Biochemist: The target is a bacterial rhodanese domain-containing protein: MSFEIINARMVKAYMQDKNAVLIDLRPQNEYLQEHVEGAVHMEMNTFEREIVRYDKTAVLIFYCDRGANSMIAARRADEMGYAAKSVIGGYGAFG

The starting minibinder is: DNEDEEEERVLKYFNRLLEEFLKKSPHNEEEIEEFMKYLRKEIKKYFKENGLDEEEAEDLLEDIYEDIRAFLKALA

Predicted complex (target, then binder):
Amino acid sequence: MSFEIINARMVKAYMQDKNAVLIDLRPQNEYLQEHVEGAVHMEMNTFEREIVRYDKTAVLIFYCDRGANSMIAARRADEMGYAAKSVIGGYGAFG
Amino acid sequence: DNEDEEEERVLKYFNRLLEEFLKKSPHNEEEIEEFMKYLRKEIKKYFKENGLDEEEAEDLLEDIYEDIRAFLKALA
């Protein structure tokens, strides 16, 4: 199984399903200032421990800023057995 | 809007190309750069064959190209 890269518009559709979790990997101060509605915050160095509380049927949707982080996290979550998505373009793509 | 639906289709194709690369090859710097050139060529070809604006293909690729390269290099 492989993770999937999606755009910000597709996130809305996934979030209508009750099994989706939207995860903001940006620094905590940026998350607290503003973030996508419904997103929970996690750190790149701790997200592996935090996601284990979710059922393996959950769809985990990661976003960050520009760069590799959300794809790295989605790939790792997929290796752990989750359906995982990464949002291309990061937080800026939502606006 | 057709542009939104077109972006979804392009991303689906892109995900397929990326998945195939990740399955088939060891990832050294040379292979990553070859894949990045291949990706650009295939996405532009996809736009042309489907009657989509090739300049928009370039804009999309410029927006995401470095993020994908950074991801692949992080895996190497």
């Amino acid at each position: 199984m492989s993770f999937e890269i999606i755009n910000a518009r597709m996130v809305k559709a996934y979030m209508q399903d009750k099994n989706a979790v939207l995860i903001d990997l940006r620094p905590q101060n940026e998350y607290l200032q503003e973030h996508v509605e419904g997103a929970v915050h996690m750190e790149m160095n701790t997200f592996e421990r935090e996601i284990v509380r979710y059922d393996k049927t959950a769809v985990l949707i990661f976003y960050c800023d520009r760069g590799a982080n959300s794809m790295i996290a989605a790939r790792r979550a997929d290796e752990m057995g989750y359906a995982a998505k990464s949002v291309i373009g990061g937080y800026g793509a939502f606006g | 809007d057709n542009e939104d639906e077109e972006e979804e289709r392009v991303l689906k194709y892109f995900n397929r190309l990326l998945e195939e690369f990740l399955k088939k090859s060891p990832h050294n710097e040379e292979e990553i750069e070859e894949f990045m050139k291949y990706l650009r060529k295939e996405i532009k070809k996809y736009f042309k064959e489907n009657g989509l604006d090739e300049e928009e293909a370039e804009d999309l690729l410029e927006d995401i190209y470095e993020d994908i390269r950074a991801f692949l290099k992080a895996l190497a």

Structural biologist: Every structure and outcome here is predicted, and none comes from a binding measurement.

Biochemist: What do the binder edits p.Glu54Leu and p.Asp63Gln do together?

Structural biologist: Predicted affinity is higher, so this variant becomes the parent sequence. Both sit in helix 3, where position 54 makes no lasting target contact. Asp63 hydrogen-bonds through its backbone to target Arg66, whereas Gln63 only grazes Arg66 and Gly89. These contacts don't explain the gain, and neither edit is isolated.

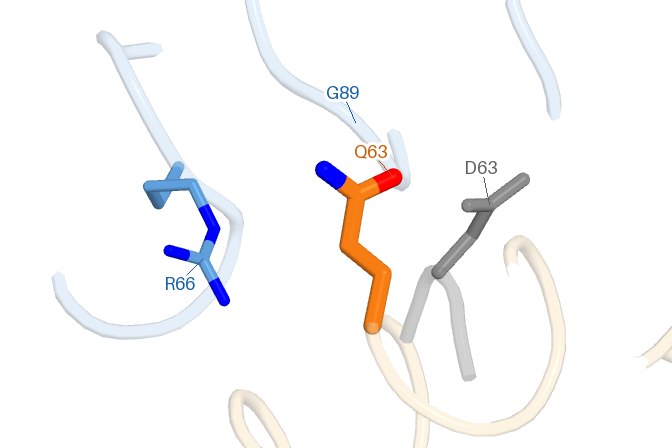
Edit p.Asp63Gln near target Arg66 and Gly89, with the old side chain gray, the new one orange and target residues blue. These views use one predicted model apiece and draw its polar contacts as dashes; the discussion ignores those that don't recur across predictions.

Biochemist: And p.Asn15Tyr with p.Ile68Trp?

Structural biologist: Predicted affinity is far lower. In helix 1, Asn15 hydrogen-bonds to the backbone of target strand residue Ile5; tyrosine bonds to the backbone of target Phe3 instead. Trp68, in helix 3, keeps isoleucine's contacts with target Ile5 and Met71. Either ring may be too bulky.

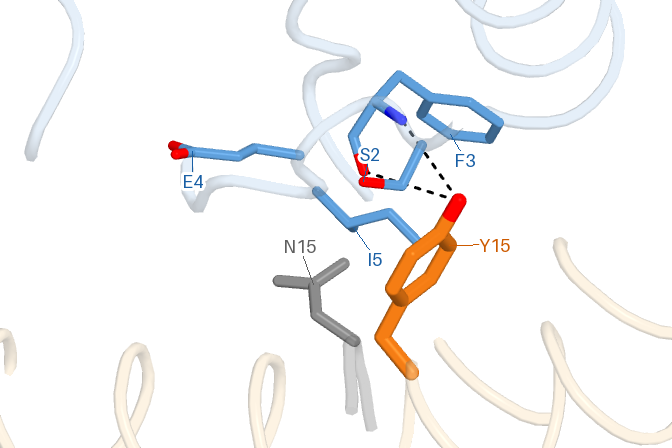
Edit p.Asn15Tyr beside target Ser2, Phe3, Glu4 and Ile5.

Biochemist: What about p.Glu42Gln, in helix 2?

Structural biologist: Predicted affinity is essentially unchanged, and the parent sequence stays. Neither side chain holds a target contact, so this charge seems dispensable.

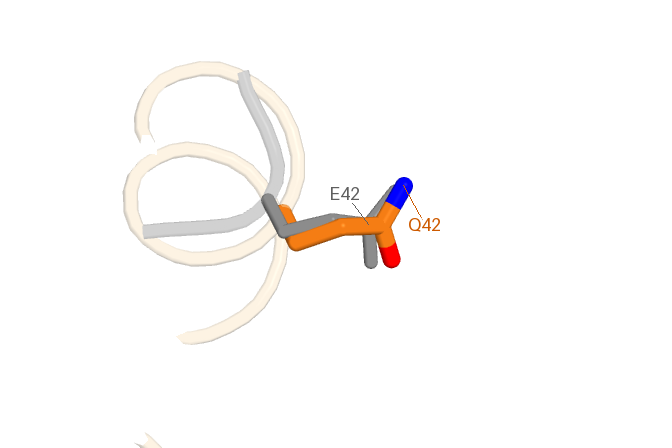
Edit p.Glu42Gln, with no target residue close enough to draw.

Biochemist: How does p.Leu11Val fare?

Structural biologist: It gives lower predicted affinity. Leu11 rests against target Ile6 and Asn7, while the shorter valine only brushes Ile5, Ile6 and Ile88. Leucine's reach probably matters for covering this hydrophobic patch.

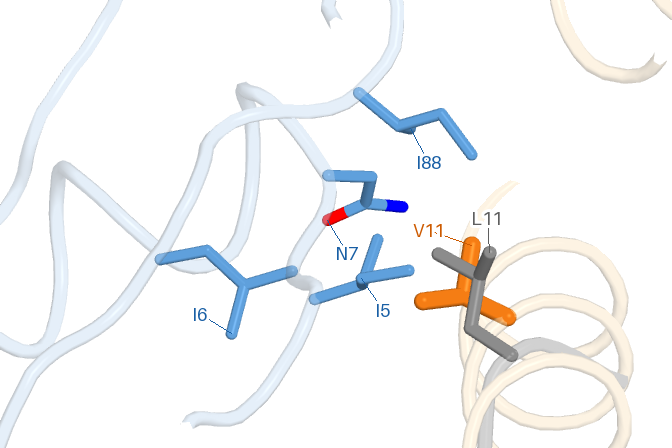
Edit p.Leu11Val near target Ile5, Ile6, Asn7 and Ile88.

Biochemist: And p.Gln63Tyr?

Structural biologist: Predicted affinity is lower. Tyrosine lies against target Arg66, which glutamine only skims, so closer contact alone is no guarantee. The contacts leave this drop unexplained.

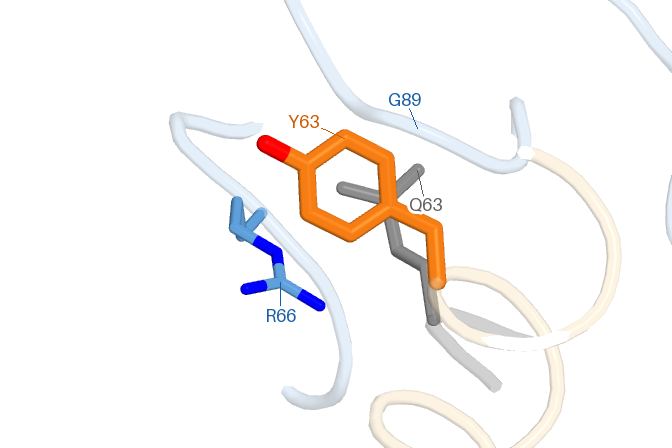
Edit p.Gln63Tyr near target Arg66 and Gly89.

Biochemist: What does p.Glu5Tyr do?

Structural biologist: It leaves predicted affinity about level and is not kept. Neither residue at this helix 1 position settles against the target.

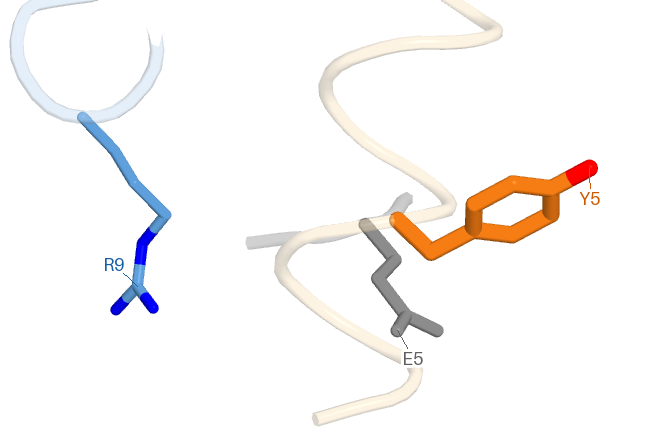
Edit p.Glu5Tyr near target Arg9.

Biochemist: What about combining p.Ile64Phe, p.Asp67Glu, p.Ile68Met and p.Ala74Ser?

Structural biologist: Together these helix 3 edits give lower predicted affinity. Phe64 adds target Ile5 to its Ile88 contact, and Ser74 still meets target Ile72. Glu67 loses aspartate's salt bridge to target Arg66 and hydrogen bond to the Gly67 backbone. Met68 has only a loose hold on target Ile5 and Met71. No one edit can be blamed.

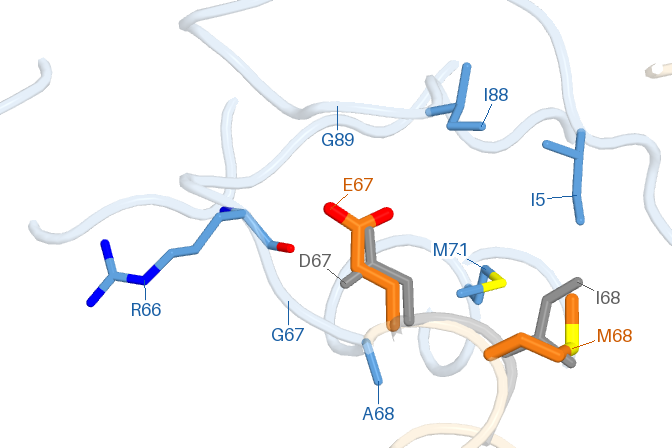
Edits p.Asp67Glu and p.Ile68Met near target Ile5, Arg66, Gly67 and Met71.

Biochemist: And p.Glu19Pro?

Structural biologist: The predicted affinity is lower. Proline keeps the contact with target Ser2, but binder Ile68 loses target Ile5 and Met71. Lacking a backbone amide hydrogen, proline may distort helix 1 and shift the fit.

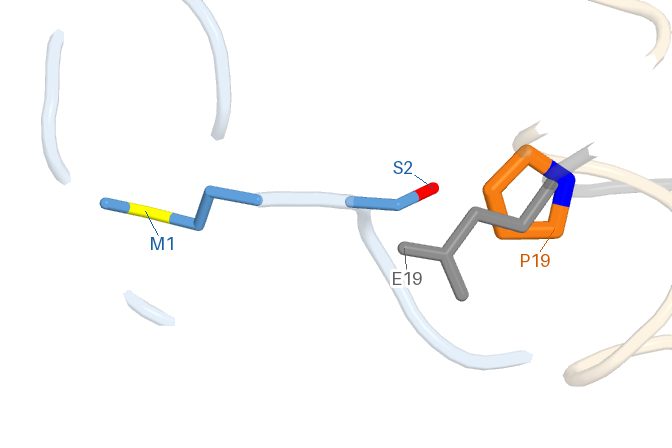
Edit p.Glu19Pro beside target Met1 and Ser2.

Biochemist: How about p.Glu19Ile with p.Phe71Pro?

Structural biologist: This pair has much lower predicted affinity. Ile19 trades target Ser2 for a glancing contact with Phe3. Binder Phe71 nestles among target Phe3, Met71, Ile72 and Arg75; proline loses Phe3 and Arg75, and binder Asp67 loses its salt bridge and hydrogen bond. Removing the ring and straining helix 3 are plausible causes, though Ile19 may contribute.

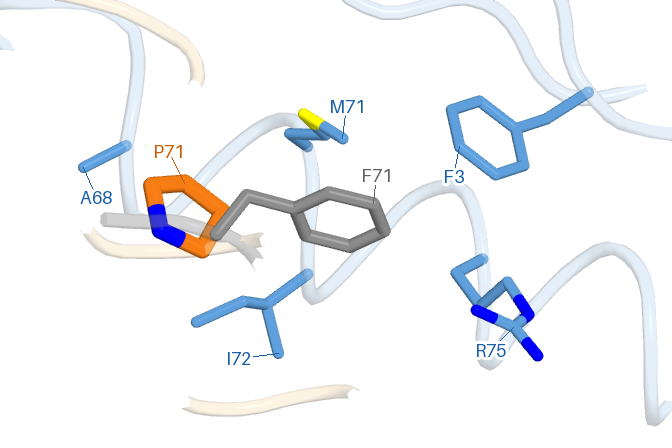
Edit p.Phe71Pro among target Phe3, Ala68, Met71, Ile72 and Arg75.

Biochemist: What does p.Asp67Glu do alone?

Structural biologist: Predicted affinity is higher, and Glu67 enters the parent sequence. It gives up aspartate's bonds to target Arg66 and Gly67, stays against Ile88 and hydrogen-bonds to the Gly89 backbone. The extra methylene seems to let the carboxylate reach a better site on this loop. The earlier combined loss therefore probably involves the accompanying edits.

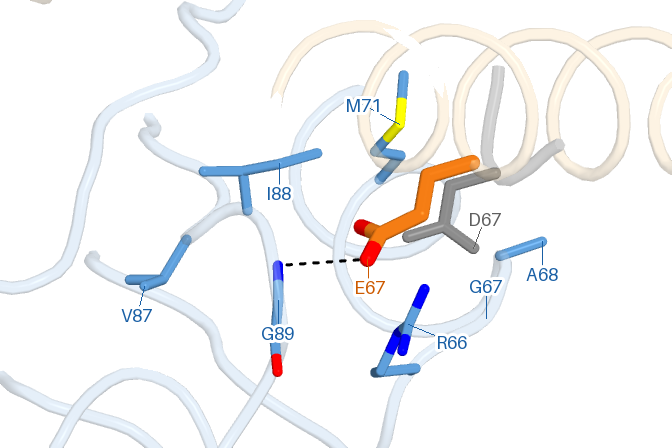
Edit p.Asp67Glu near target Arg66, Gly67, Ile88 and Gly89.

Biochemist: And p.Asn15Glu, p.Ile64Gly, p.Glu67Asp and p.Ala74Asp together?

Structural biologist: Predicted affinity ends up far lower. Glu15 retains the backbone bond to target Ile5, but Gly64 nearly loses target Ile88, and Asp67 switches from target Gly89 back to Gly67. Asp74 places a charge against the target's hydrophobic Ile72. Several of these could be costly.

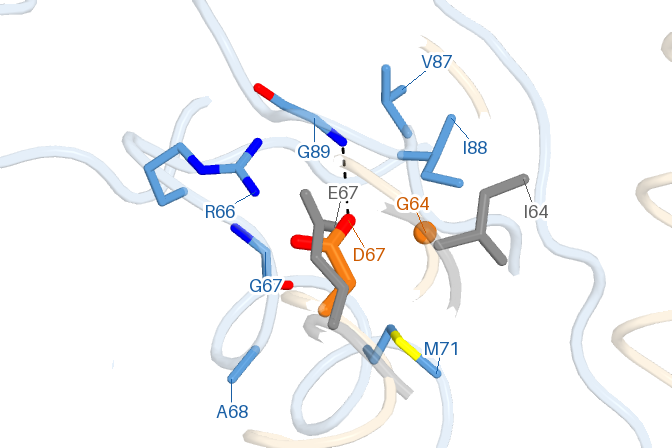
Edits p.Glu67Asp and p.Ile64Gly near target Gly67, Ile88 and Gly89.

Biochemist: What about p.Glu7Asp, p.Leu18Phe, p.Ile64Lys and p.Glu67Phe?

Structural biologist: Predicted affinity is far lower, with a binding arrangement too uncertain to describe. In the parent sequence, Glu7 hydrogen-bonds to target Asn7, Leu18 grazes target Phe3, Ile5 and Met71, and Ile64 and Glu67 both meet target Ile88. Lysine's charge and the loss of Glu67's carboxylate are suspects, but neither is isolated.

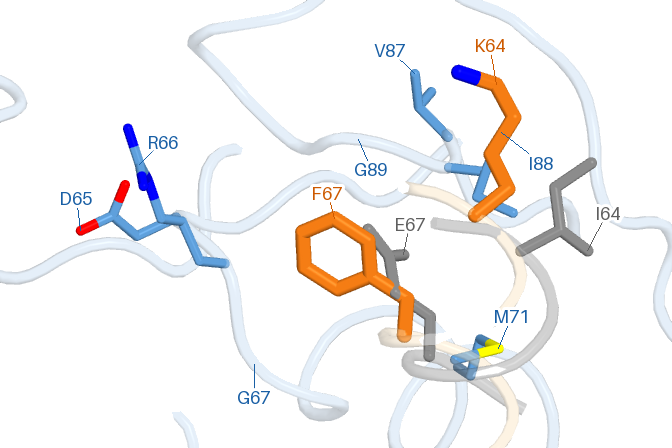
Edits p.Glu67Phe and p.Ile64Lys near target Arg66, Ile88 and Gly89.

Biochemist: How do p.Glu67Ala and p.Ala70Leu fare?

Structural biologist: They yield much lower predicted affinity. Ala67 loses target Ile88 and the Gly89 hydrogen bond, touching only Gly67. Leu70 sits more firmly on target Ala68 than alanine does, which apparently cannot compensate and might itself crowd the site.

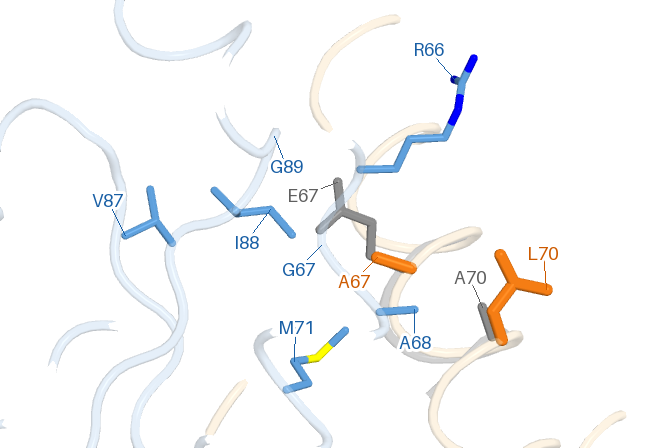
Edits p.Glu67Ala and p.Ala70Leu near target Gly67, Ala68, Ile88 and Gly89.

Biochemist: And p.Asp1Ser, p.Phe35Trp, p.Glu42Gln and p.Lys45Arg?

Structural biologist: Predicted affinity is higher, and all four join the parent sequence. Position 1 is in the terminal loop and the rest are in helix 2. None holds a target contact before or after, so contacts offer no explanation. An effect on the binder's own fold is possible.

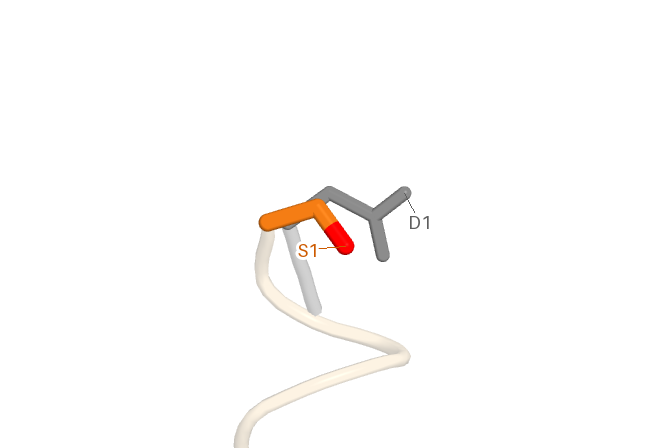
Edit p.Asp1Ser, with no target residue within drawing range.

Biochemist: What happens with p.Leu11Gln?

Structural biologist: Far lower predicted affinity results. Glutamine still meets target Ile6 and gains a hydrogen bond to the Asn7 backbone, but binder Asp4 loses target Arg9 and binder Ile68 loses target Ile5. Taken with valine, this suggests the site needs both leucine's length and its nonpolar character.

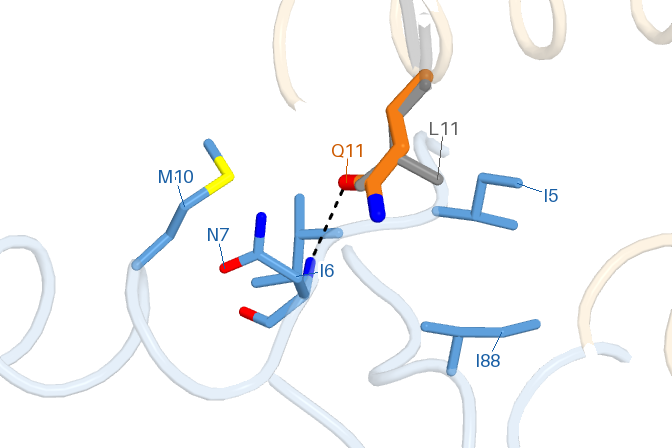
Edit p.Leu11Gln near target Ile5, Ile6 and Asn7.

Biochemist: And p.Glu5Gln with p.Asn15Lys?

Structural biologist: Predicted affinity is much lower. Position 5 stays clear of the target. Lys15, like tyrosine, moves the backbone hydrogen bond from target Ile5 to Phe3, and binder Ile68 loses target Ile5. Compact asparagine may suit this strand best, although every replacement comes with other edits.

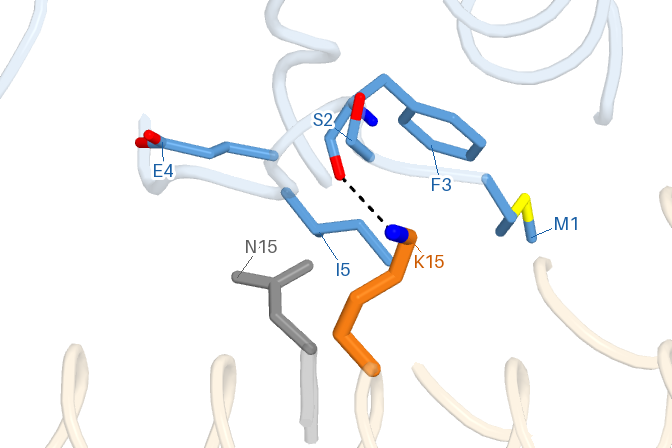
Edit p.Asn15Lys beside target Phe3, Glu4 and Ile5.

Biochemist: What about p.Glu5Asp?

Structural biologist: Predicted affinity hardly changes, so Glu5 stays. Neither acid makes a lasting target contact.

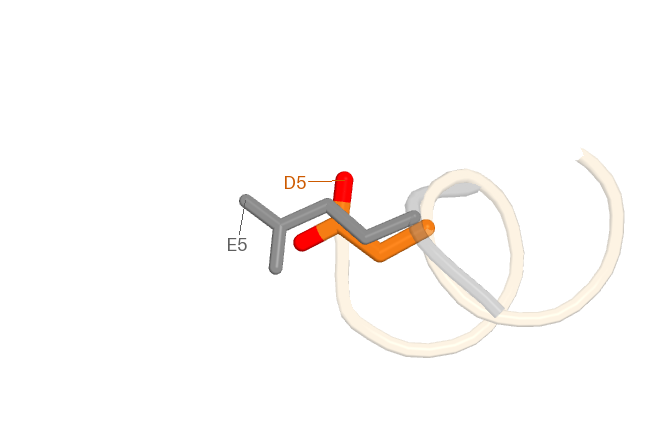
Edit p.Glu5Asp, with no target residue near enough to show.

Biochemist: And p.Glu8Asn?

Structural biologist: Here predicted affinity is lower. Both residues touch target Met10, but neighboring binder Glu7 loses its hydrogen bond to target Asn7. That loss, or removing a negative charge near target Arg9, may be responsible.

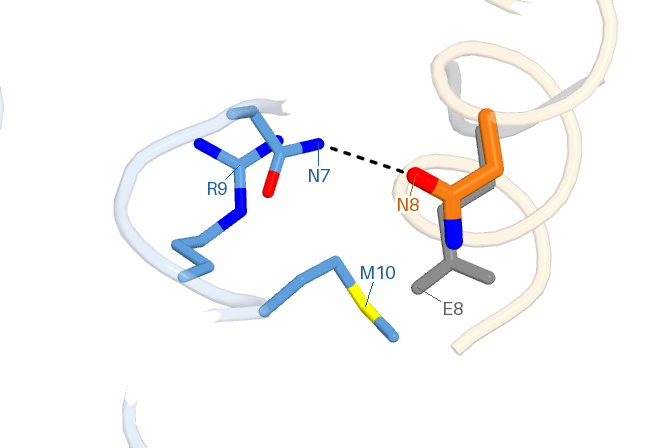
Edit p.Glu8Asn near target Asn7, Arg9 and Met10.

Biochemist: Which design is best overall?

Structural biologist: The one carrying p.Asp1Ser, p.Phe35Trp, p.Glu42Gln, p.Lys45Arg, p.Glu54Leu, p.Asp63Gln and p.Asp67Glu. Its predicted affinity is far higher than the start's, with a confidently modelled interface: SNEDEEEERVLKYFNRLLEEFLKKSPHNEEEIEEWMKYLRKQIKRYFKENGLDLEEAEDLLEQIYEEIRAFLKALA

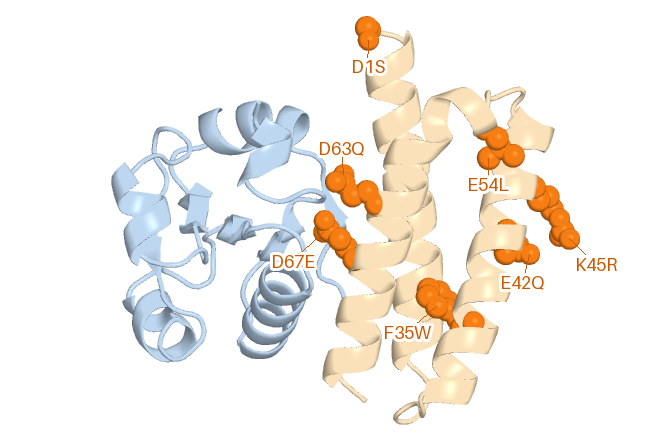
The whole final complex, with the target pale blue, the binder pale orange and side chains that differ from the start as orange spheres.

Biochemist: So what does this target want from a binder?

Structural biologist: The predictions favor hydrophobic side chains on helices 1 and 3: Leu11 against target Ile6, Ile64 against Ile88, Ile68 against Ile5, and aromatic Phe71 among Phe3, Met71, Ile72 and Arg75. They also favor polar groups that reach the target's backbone, with Asn15 bonding to Ile5 and Glu67 to Gly89. Support is most direct for Leu11 and Glu67, where single edits isolate the effect.

Acidic binder residues complete the modelled interface: Asp4 and Glu66 form salt bridges with target Arg9 and Arg66, Glu7 bonds to Asn7, and Glu8 meets Met10. Binder positions 5 and 42 tolerate the edits tried.

The predictions argue against proline in the contacting helices, a shorter or polar residue at binder position 11, tyrosine at 63 and asparagine at 8. More tentatively, they disfavor larger side chains at 15 and losing the nonpolar bulk at 64.